Engineer: The target is a YCII-related domain-containing protein from Actinomycetes: MRFLLMHRLDESASEAWNPSPEFVARMGGLVEDWINRGILITAEGVHPSAKGARVRKEHGAAVSATDGPFTEAKEVIGGFVLINAADRAEAVAHAAQYADLFDAVEVEVRQVVEFEDLPA

The starting design is a 66-residue minibinder: SLREYLTPGPLFALLARLYARPLPEARRRRAAAGNPNPTEEEERRERKAVLEETIEAVLEIVEAAQ

Folding the sequences together gives this model.
């Protein structure tokens, strides 16, 4: 099964982040472990929200767009990881390891739909 | 600035990309020597060396930004 780990964070807290050499080496060890065990499919971080935009379509309205930064939002999308896991419990355990790399973060864990998951 | 990208998400993704990517320099050296295809162990060792170099480069950048 595949799971999306979408993370959101407060960008002001991220600007204060100052990792130790030990911490960066530990992150590299997690990357190495996940790749060698076939857990990691892909990972992407995104540029600051100031470089982004939101596009919205509401019922009965024209498409609209607003530029970042998203100062009204406490937390914004920081990136994602796509992983292999046997079940949701294992995916949550992996997400906990990823979340532990942050001082503060929310990681939403969502199973990716596969063709074989569709009802007959 | 570079400091805007010193967060766990982008850094994890960068380390993952560098660890998993083909090693163009090592491939060029092996191709020049007439041996373009690495063993699995050679590739893993080369990937780890690149990852370690990237970690050092990131730490230098973090130190300079303080």
């Amino acid at each position: 099964m595949r799971f999306l780990l979408m993370h959101r964070l407060d960008e002001s807290a991220s600007e204060a982040w100052n990792p130790s050499p030990e911490f960066v080496a530990r992150m590299g060890g997690l990357v190495e472990d996940w790749i060698n065990r076939g857990i990691l499919i892909t990972a992407e971080g995104v540029h600051p929200s100031a470089k982004g935009a939101r596009v919205r379509k509401e019922h009965g309205a024209a498409v609209s767009a607003t530029d970042g930064p998203f100062t009204e939002a406490k937390e914004v999308i920081g990136g994602f990881v796509l992983i292999n896991a046997a079940d949701r419990a294992e995916a949550v355990a992996h997400a906990a390891q990823y979340a532990d790399l942050f001082d503060a973060v929310e990681v939403e864990v969502r199973q990716v739909v596969e063709f074989e998951d569709l009802p007959a | 600035s570079l400091r805007e990208y010193l967060t766990p998400g982008p850094l994890f993704a960068l380390l993952a990309r560098l660890y998993a990517r083909p090693l163009p320099e090592a491939r060029r050296r092996r191709a020049a020597a007439g041996n373009p295809n690495p063993t699995e162990e050679e590739e893993r060792r080369e990937r780890k060396a690149v990852l370690e170099e990237t970690i050092e480069a990131v730490l230098e950048i973090v130190e300079a930004a303080q």

How does it sit?

Analyst: Every verdict on binding here is computed from the interfaces of predicted structures; nothing is measured. Binder helix 2 lies across a largely nonpolar target surface that includes W17, M27, V31 and A43. On that helix, R17 forms a salt bridge with target E44, and Y19 hydrogen-bonds to target N36. Binder helix 1 meets target H47, P48 and K51, while helix 3 follows the target helix bearing P21, V24 and G28. This design is our first incumbent, the best so far, on which edits are made.

Engineer: What does F12V/K48Y do to the binder?

Analyst: F12, in helix 2, sits in a pocket lined by target M27, L30, V31, W34, L40, A43, Y98 and L101. K48, in helix 3, grazes target E32. The pair is predicted to be strongly deleterious, with no reliable placement on the target. Valine may underfill the pocket, though the edits aren't separated.

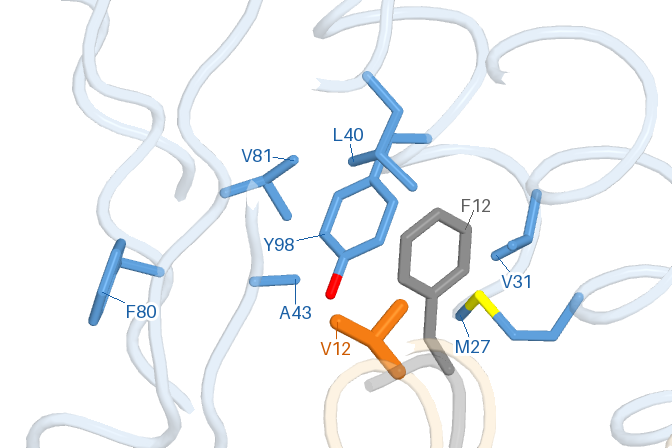
F12V near target M27, V31 and Y98, with the old side chain gray, the new one orange and target residues blue. Only one of the repeated predictions is pictured each time, with dashes for its possible hydrogen bonds; the description keeps to bonds found in a majority of the models.

Engineer: And R3S/A13S?

Analyst: R3, in helix 1, brushes target E15, A16 and W17, while A13, in helix 2, rests against target A43 and E44. The prediction is deleterious, and the binding mode becomes uncertain. Serine might suit that close contact or the helix less well than alanine, but R3S could contribute.

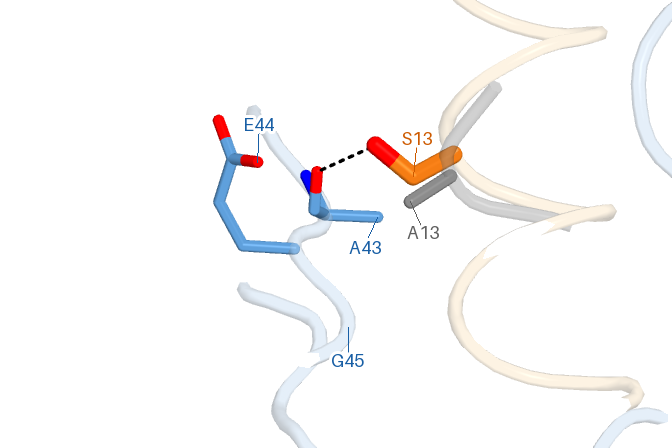
A13S beside target A43, E44 and G45.

Engineer: What about P8F/A13K?

Analyst: P8 opens helix 2 against target W17, L101 and F102, and A13 meets target A43 and E44. This design comes out as strongly deleterious, without a dependable pose. Both side chains grow, so crowding at either site is plausible.

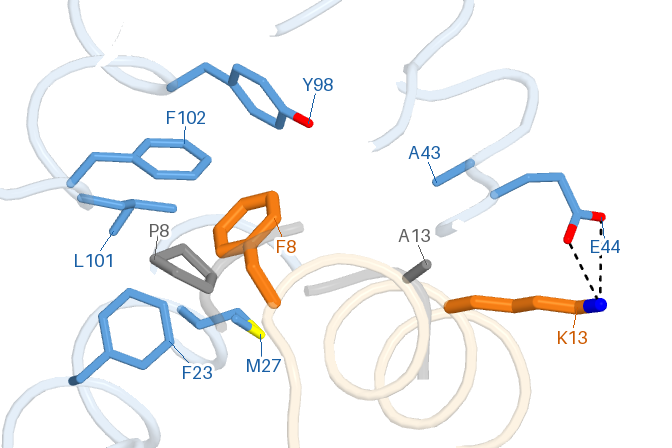
P8F/A13K with target A43, E44, L101 and F102.

Engineer: How does T7I/L59Y fare?

Analyst: T7, in the loop before helix 2, contacts target S14, and L59, in helix 3, lies on target P21 and V24. Together the edits are predicted to be deleterious. No trustworthy contacts emerge to show which is responsible.

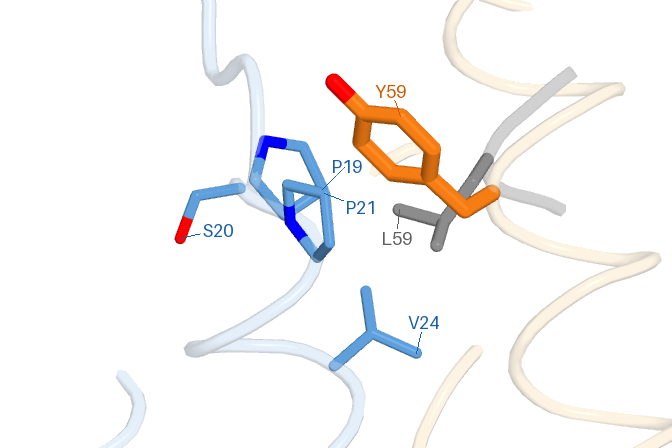
L59Y near target P21 and V24.

Engineer: Suppose the edit is P8W alone?

Analyst: That replaces the proline facing target W17, L101 and F102, and is predicted to be deleterious. The binder finds no clear position, perhaps because tryptophan is too bulky there.

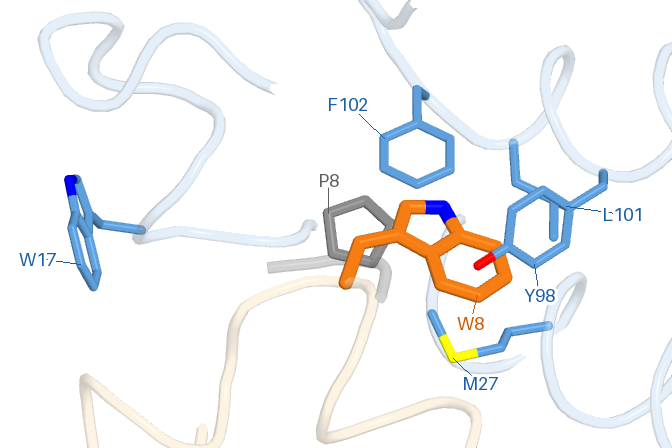
P8W among target W17, L101 and F102.

Engineer: And P8L, at that same contact?

Analyst: Leucine is also predicted to be deleterious, again with an uncertain pose. Being hydrophobic seems insufficient here. Proline's compact ring and its suitability for starting a helix may both matter.

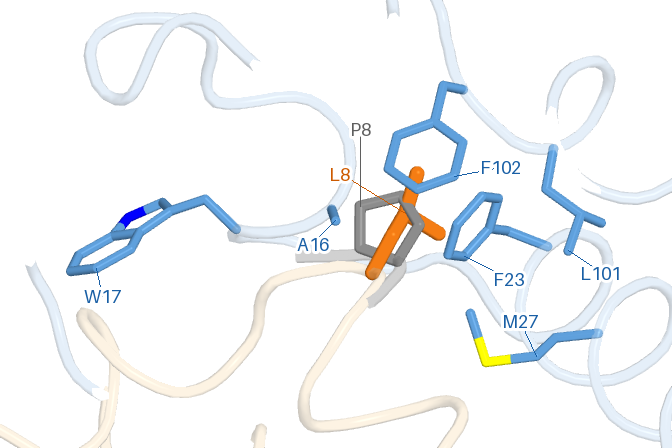
P8L with target W17, M27, L101 and F102.

Engineer: What happens with F12Y?

Analyst: This adds a hydroxyl to the ring enclosed by target M27, W34, Y98 and their neighbors. The computed effect is strongly deleterious, leaving no credible complex. The pocket probably lacks room or a hydrogen-bond partner for a buried polar group.

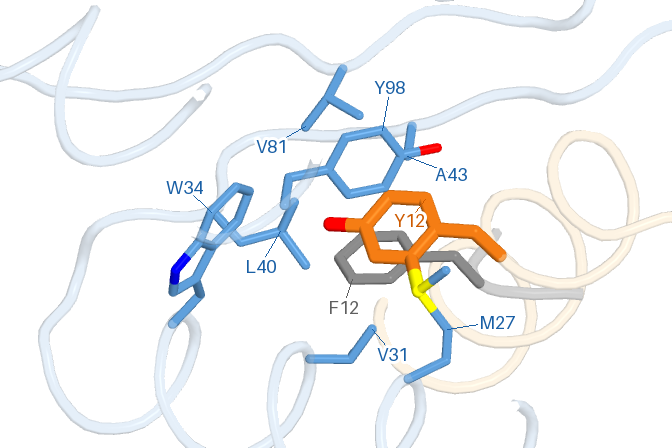
F12Y amid target M27, W34, L40 and Y98.

Engineer: And combined, as R3E/F12Y?

Analyst: R3 only skims the target's E15 to W17 stretch, while F12 occupies the pocket. Against the incumbent, the pair is predicted to be strongly deleterious. Placement is unresolved, and the tyrosine could account for that, so this says little about the charge reversal.

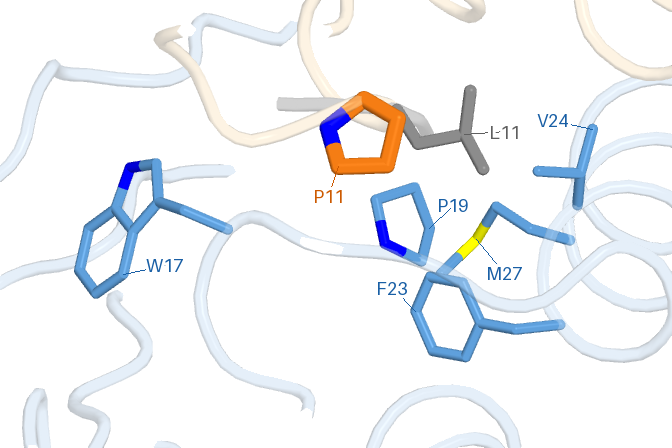
F12Y, from R3E/F12Y, near target V31, W34 and Y98.

Engineer: What does L11P do?

Analyst: L11, in helix 2, leans on target W17 and M27. Proline there is predicted to be strongly deleterious, with no settled pose. It likely sacrifices leucine's nonpolar reach and may distort the helix just before binder F12.

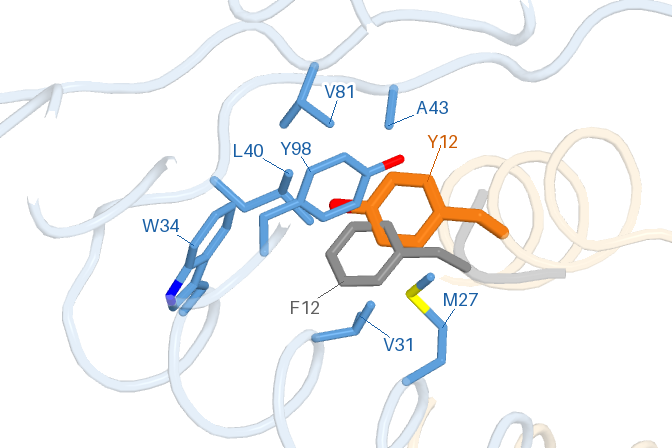
Engineer: What about L15F?

Analyst: L15, a turn beyond binder F12, touches target M27. The edit is predicted to be strongly beneficial, and this design becomes the incumbent. F15 lies against target G28 and V31, and binder R47 gains contact with target N36. Glycine has no side chain, so it probably leaves a shallow patch that a flat ring covers well.

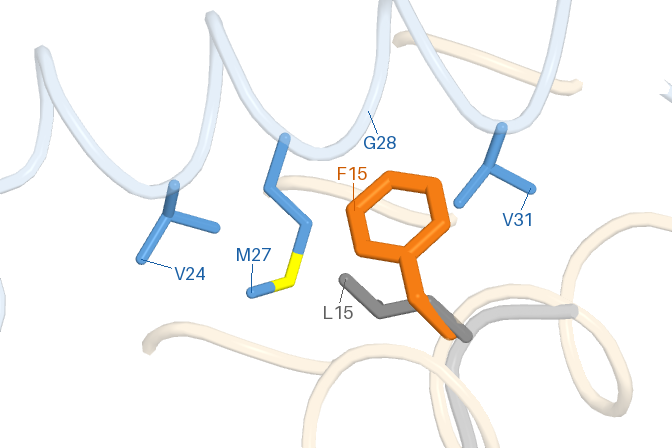
L15F beside target M27, G28 and V31.

Engineer: With F15 in place, how does G9P/P10S fare?

Analyst: Early in helix 2, G9 lightly contacts target H7, G45, Y98 and F102, and P10 rests on target G45. The pair is predicted to be beneficial and is carried forward. P9 fits against target H7, G78 and G79, while S10 only grazes G45. Binder L11 gains target P19, F12 gains target V81, and R47 forms a salt bridge with target E32. In exchange, binder Y5 loses its hydrogen bond to target H47 and its packing on P48, and binder P8 loses target L101. Proline may fill a gap and stiffen the helix start, but neither edit is isolated.

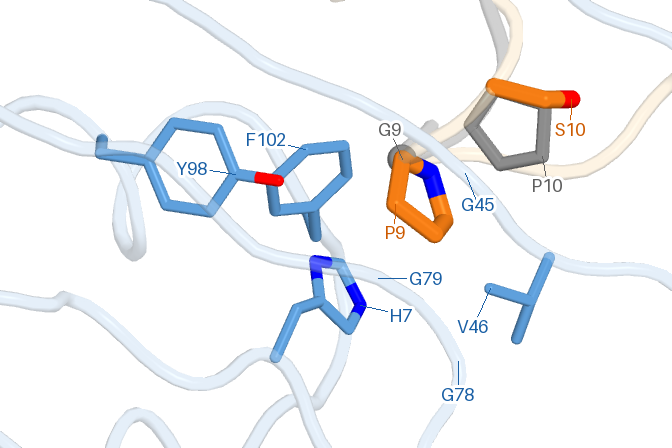
G9P/P10S with target H7, G45, G78 and G79.

Engineer: And L6Y/L59P?

Analyst: In the incumbent, L6 of helix 1 sits against target W17, and L59 against target P21 and V24. The prediction is strongly deleterious, with no reliable arrangement. A proline within helix 3 may disrupt it, although the tyrosine could also fit poorly.

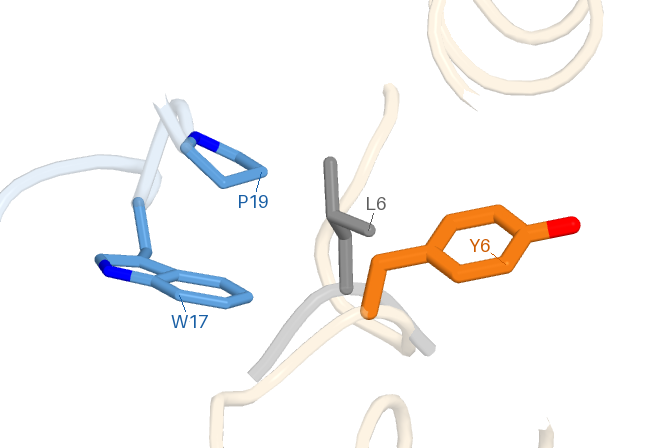
L6Y near target W17 and P19.

Engineer: What comes of E4S/A20R?

Analyst: E4, in helix 1, has a salt bridge to target K51, and A20, in helix 2, just reaches target I35. The pair is predicted to be neutral, so the incumbent stays. S4 merely brushes target P48, while R20 lies along target I35 and L40 and hydrogen-bonds to the backbone of L40 and I41. Those gains may offset the lost salt bridge.

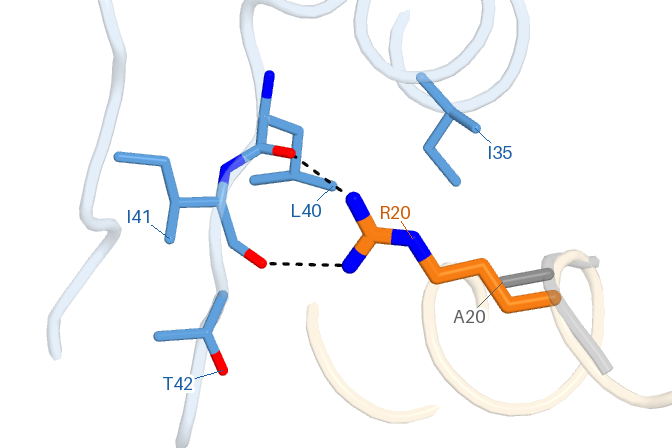
A20R beside target I35, L40 and I41.

Engineer: How about L23H/V62L?

Analyst: L23, in helix 2, has a faint contact with target N36, and V62, in helix 3, rests on target P19. This design comes out as neutral and isn't kept. H23 has no lasting target contact, and L62 still meets P19. Binder R47 loses its salt bridge to target E32, and binder Q66 its hydrogen bond to target N18. The contacts don't explain why those losses carry no net cost.

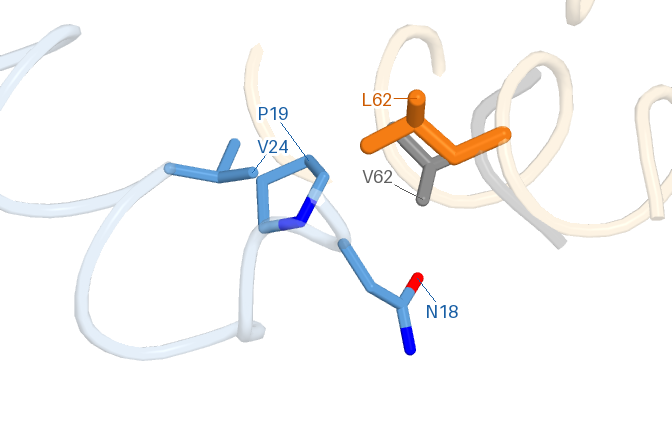
V62L with target N18, P19 and V24.

Engineer: And L6S/F12Y?

Analyst: L6 contacts target W17, and F12 fills its pocket, which now includes target V81. The combination is predicted to be strongly deleterious, and the pose is uncertain. That matches the earlier tyrosine designs, leaving serine's share unknown.

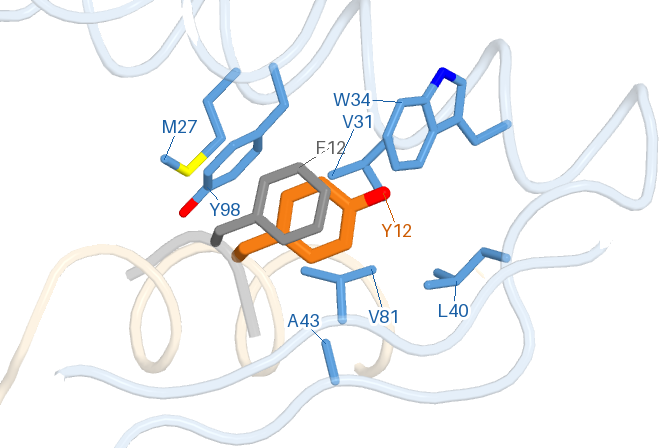
F12Y, from L6S/F12Y, among target W34, V81 and Y98.

Engineer: What does T7R/P22R do?

Analyst: Loop residue T7 now only skims target W17, and P22, in helix 2, has no consistent target partner. The pair is predicted to be beneficial and enters the incumbent. R7 forms a salt bridge with target E11, hydrogen-bonds to the backbone of target H47 and lies against P48. Binder E4 also gains a hydrogen bond to H47. R22 makes no stable target contact, so R7 is the likelier contributor, though replacing proline could help the helix.

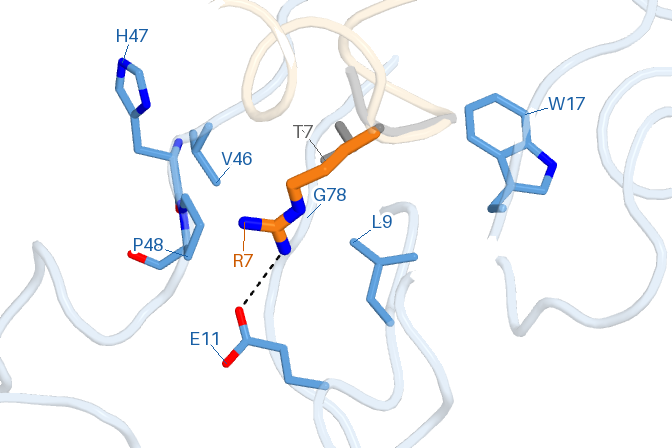
T7R near target E11, H47 and P48.

Engineer: Which design is best overall?

Analyst: The one carrying T7R/G9P/P10S/L15F/P22R, which has a confidently modelled interface and is predicted to bind far better than the start: SLREYLRPPSLFALFARLYARRLPEARRRRAAAGNPNPTEEEERRERKAVLEETIEAVLEIVEAAQ

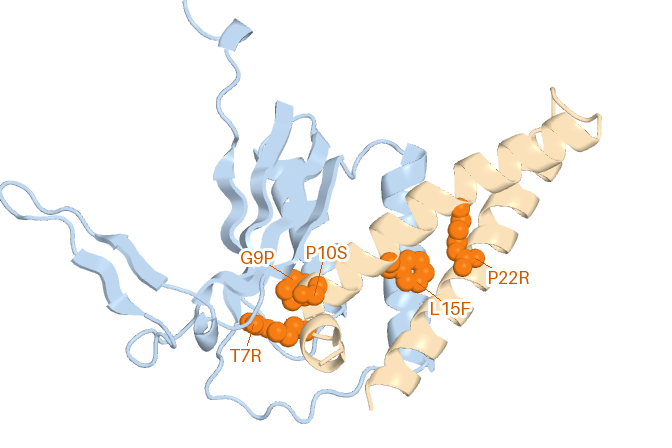
The final complex, with the target pale blue, the binder pale orange and side chains that differ from the start as orange spheres.

Engineer: So what does this target want from a binder?

Analyst: The predictions favor a closely fitted nonpolar face on binder helix 2: F12 in the pocket around target W34 and Y98, F15 over target G28, L11 against target W17 and M27, and compact prolines at 8 and 9. Polar contacts surround it, with binder R7, R17 and R47 pairing with target E11, E44 and E32, binder E4 with target K51, and binder Y19 with target N36. Helix 3 adds aliphatic packing along target P19 to G28.

They disfavor tyrosine at binder position 12, proline at 11, and leucine or tryptophan at 8. Shrinking F12 or replacing L6, A13 or L59 also looks risky, though that evidence comes only from paired edits.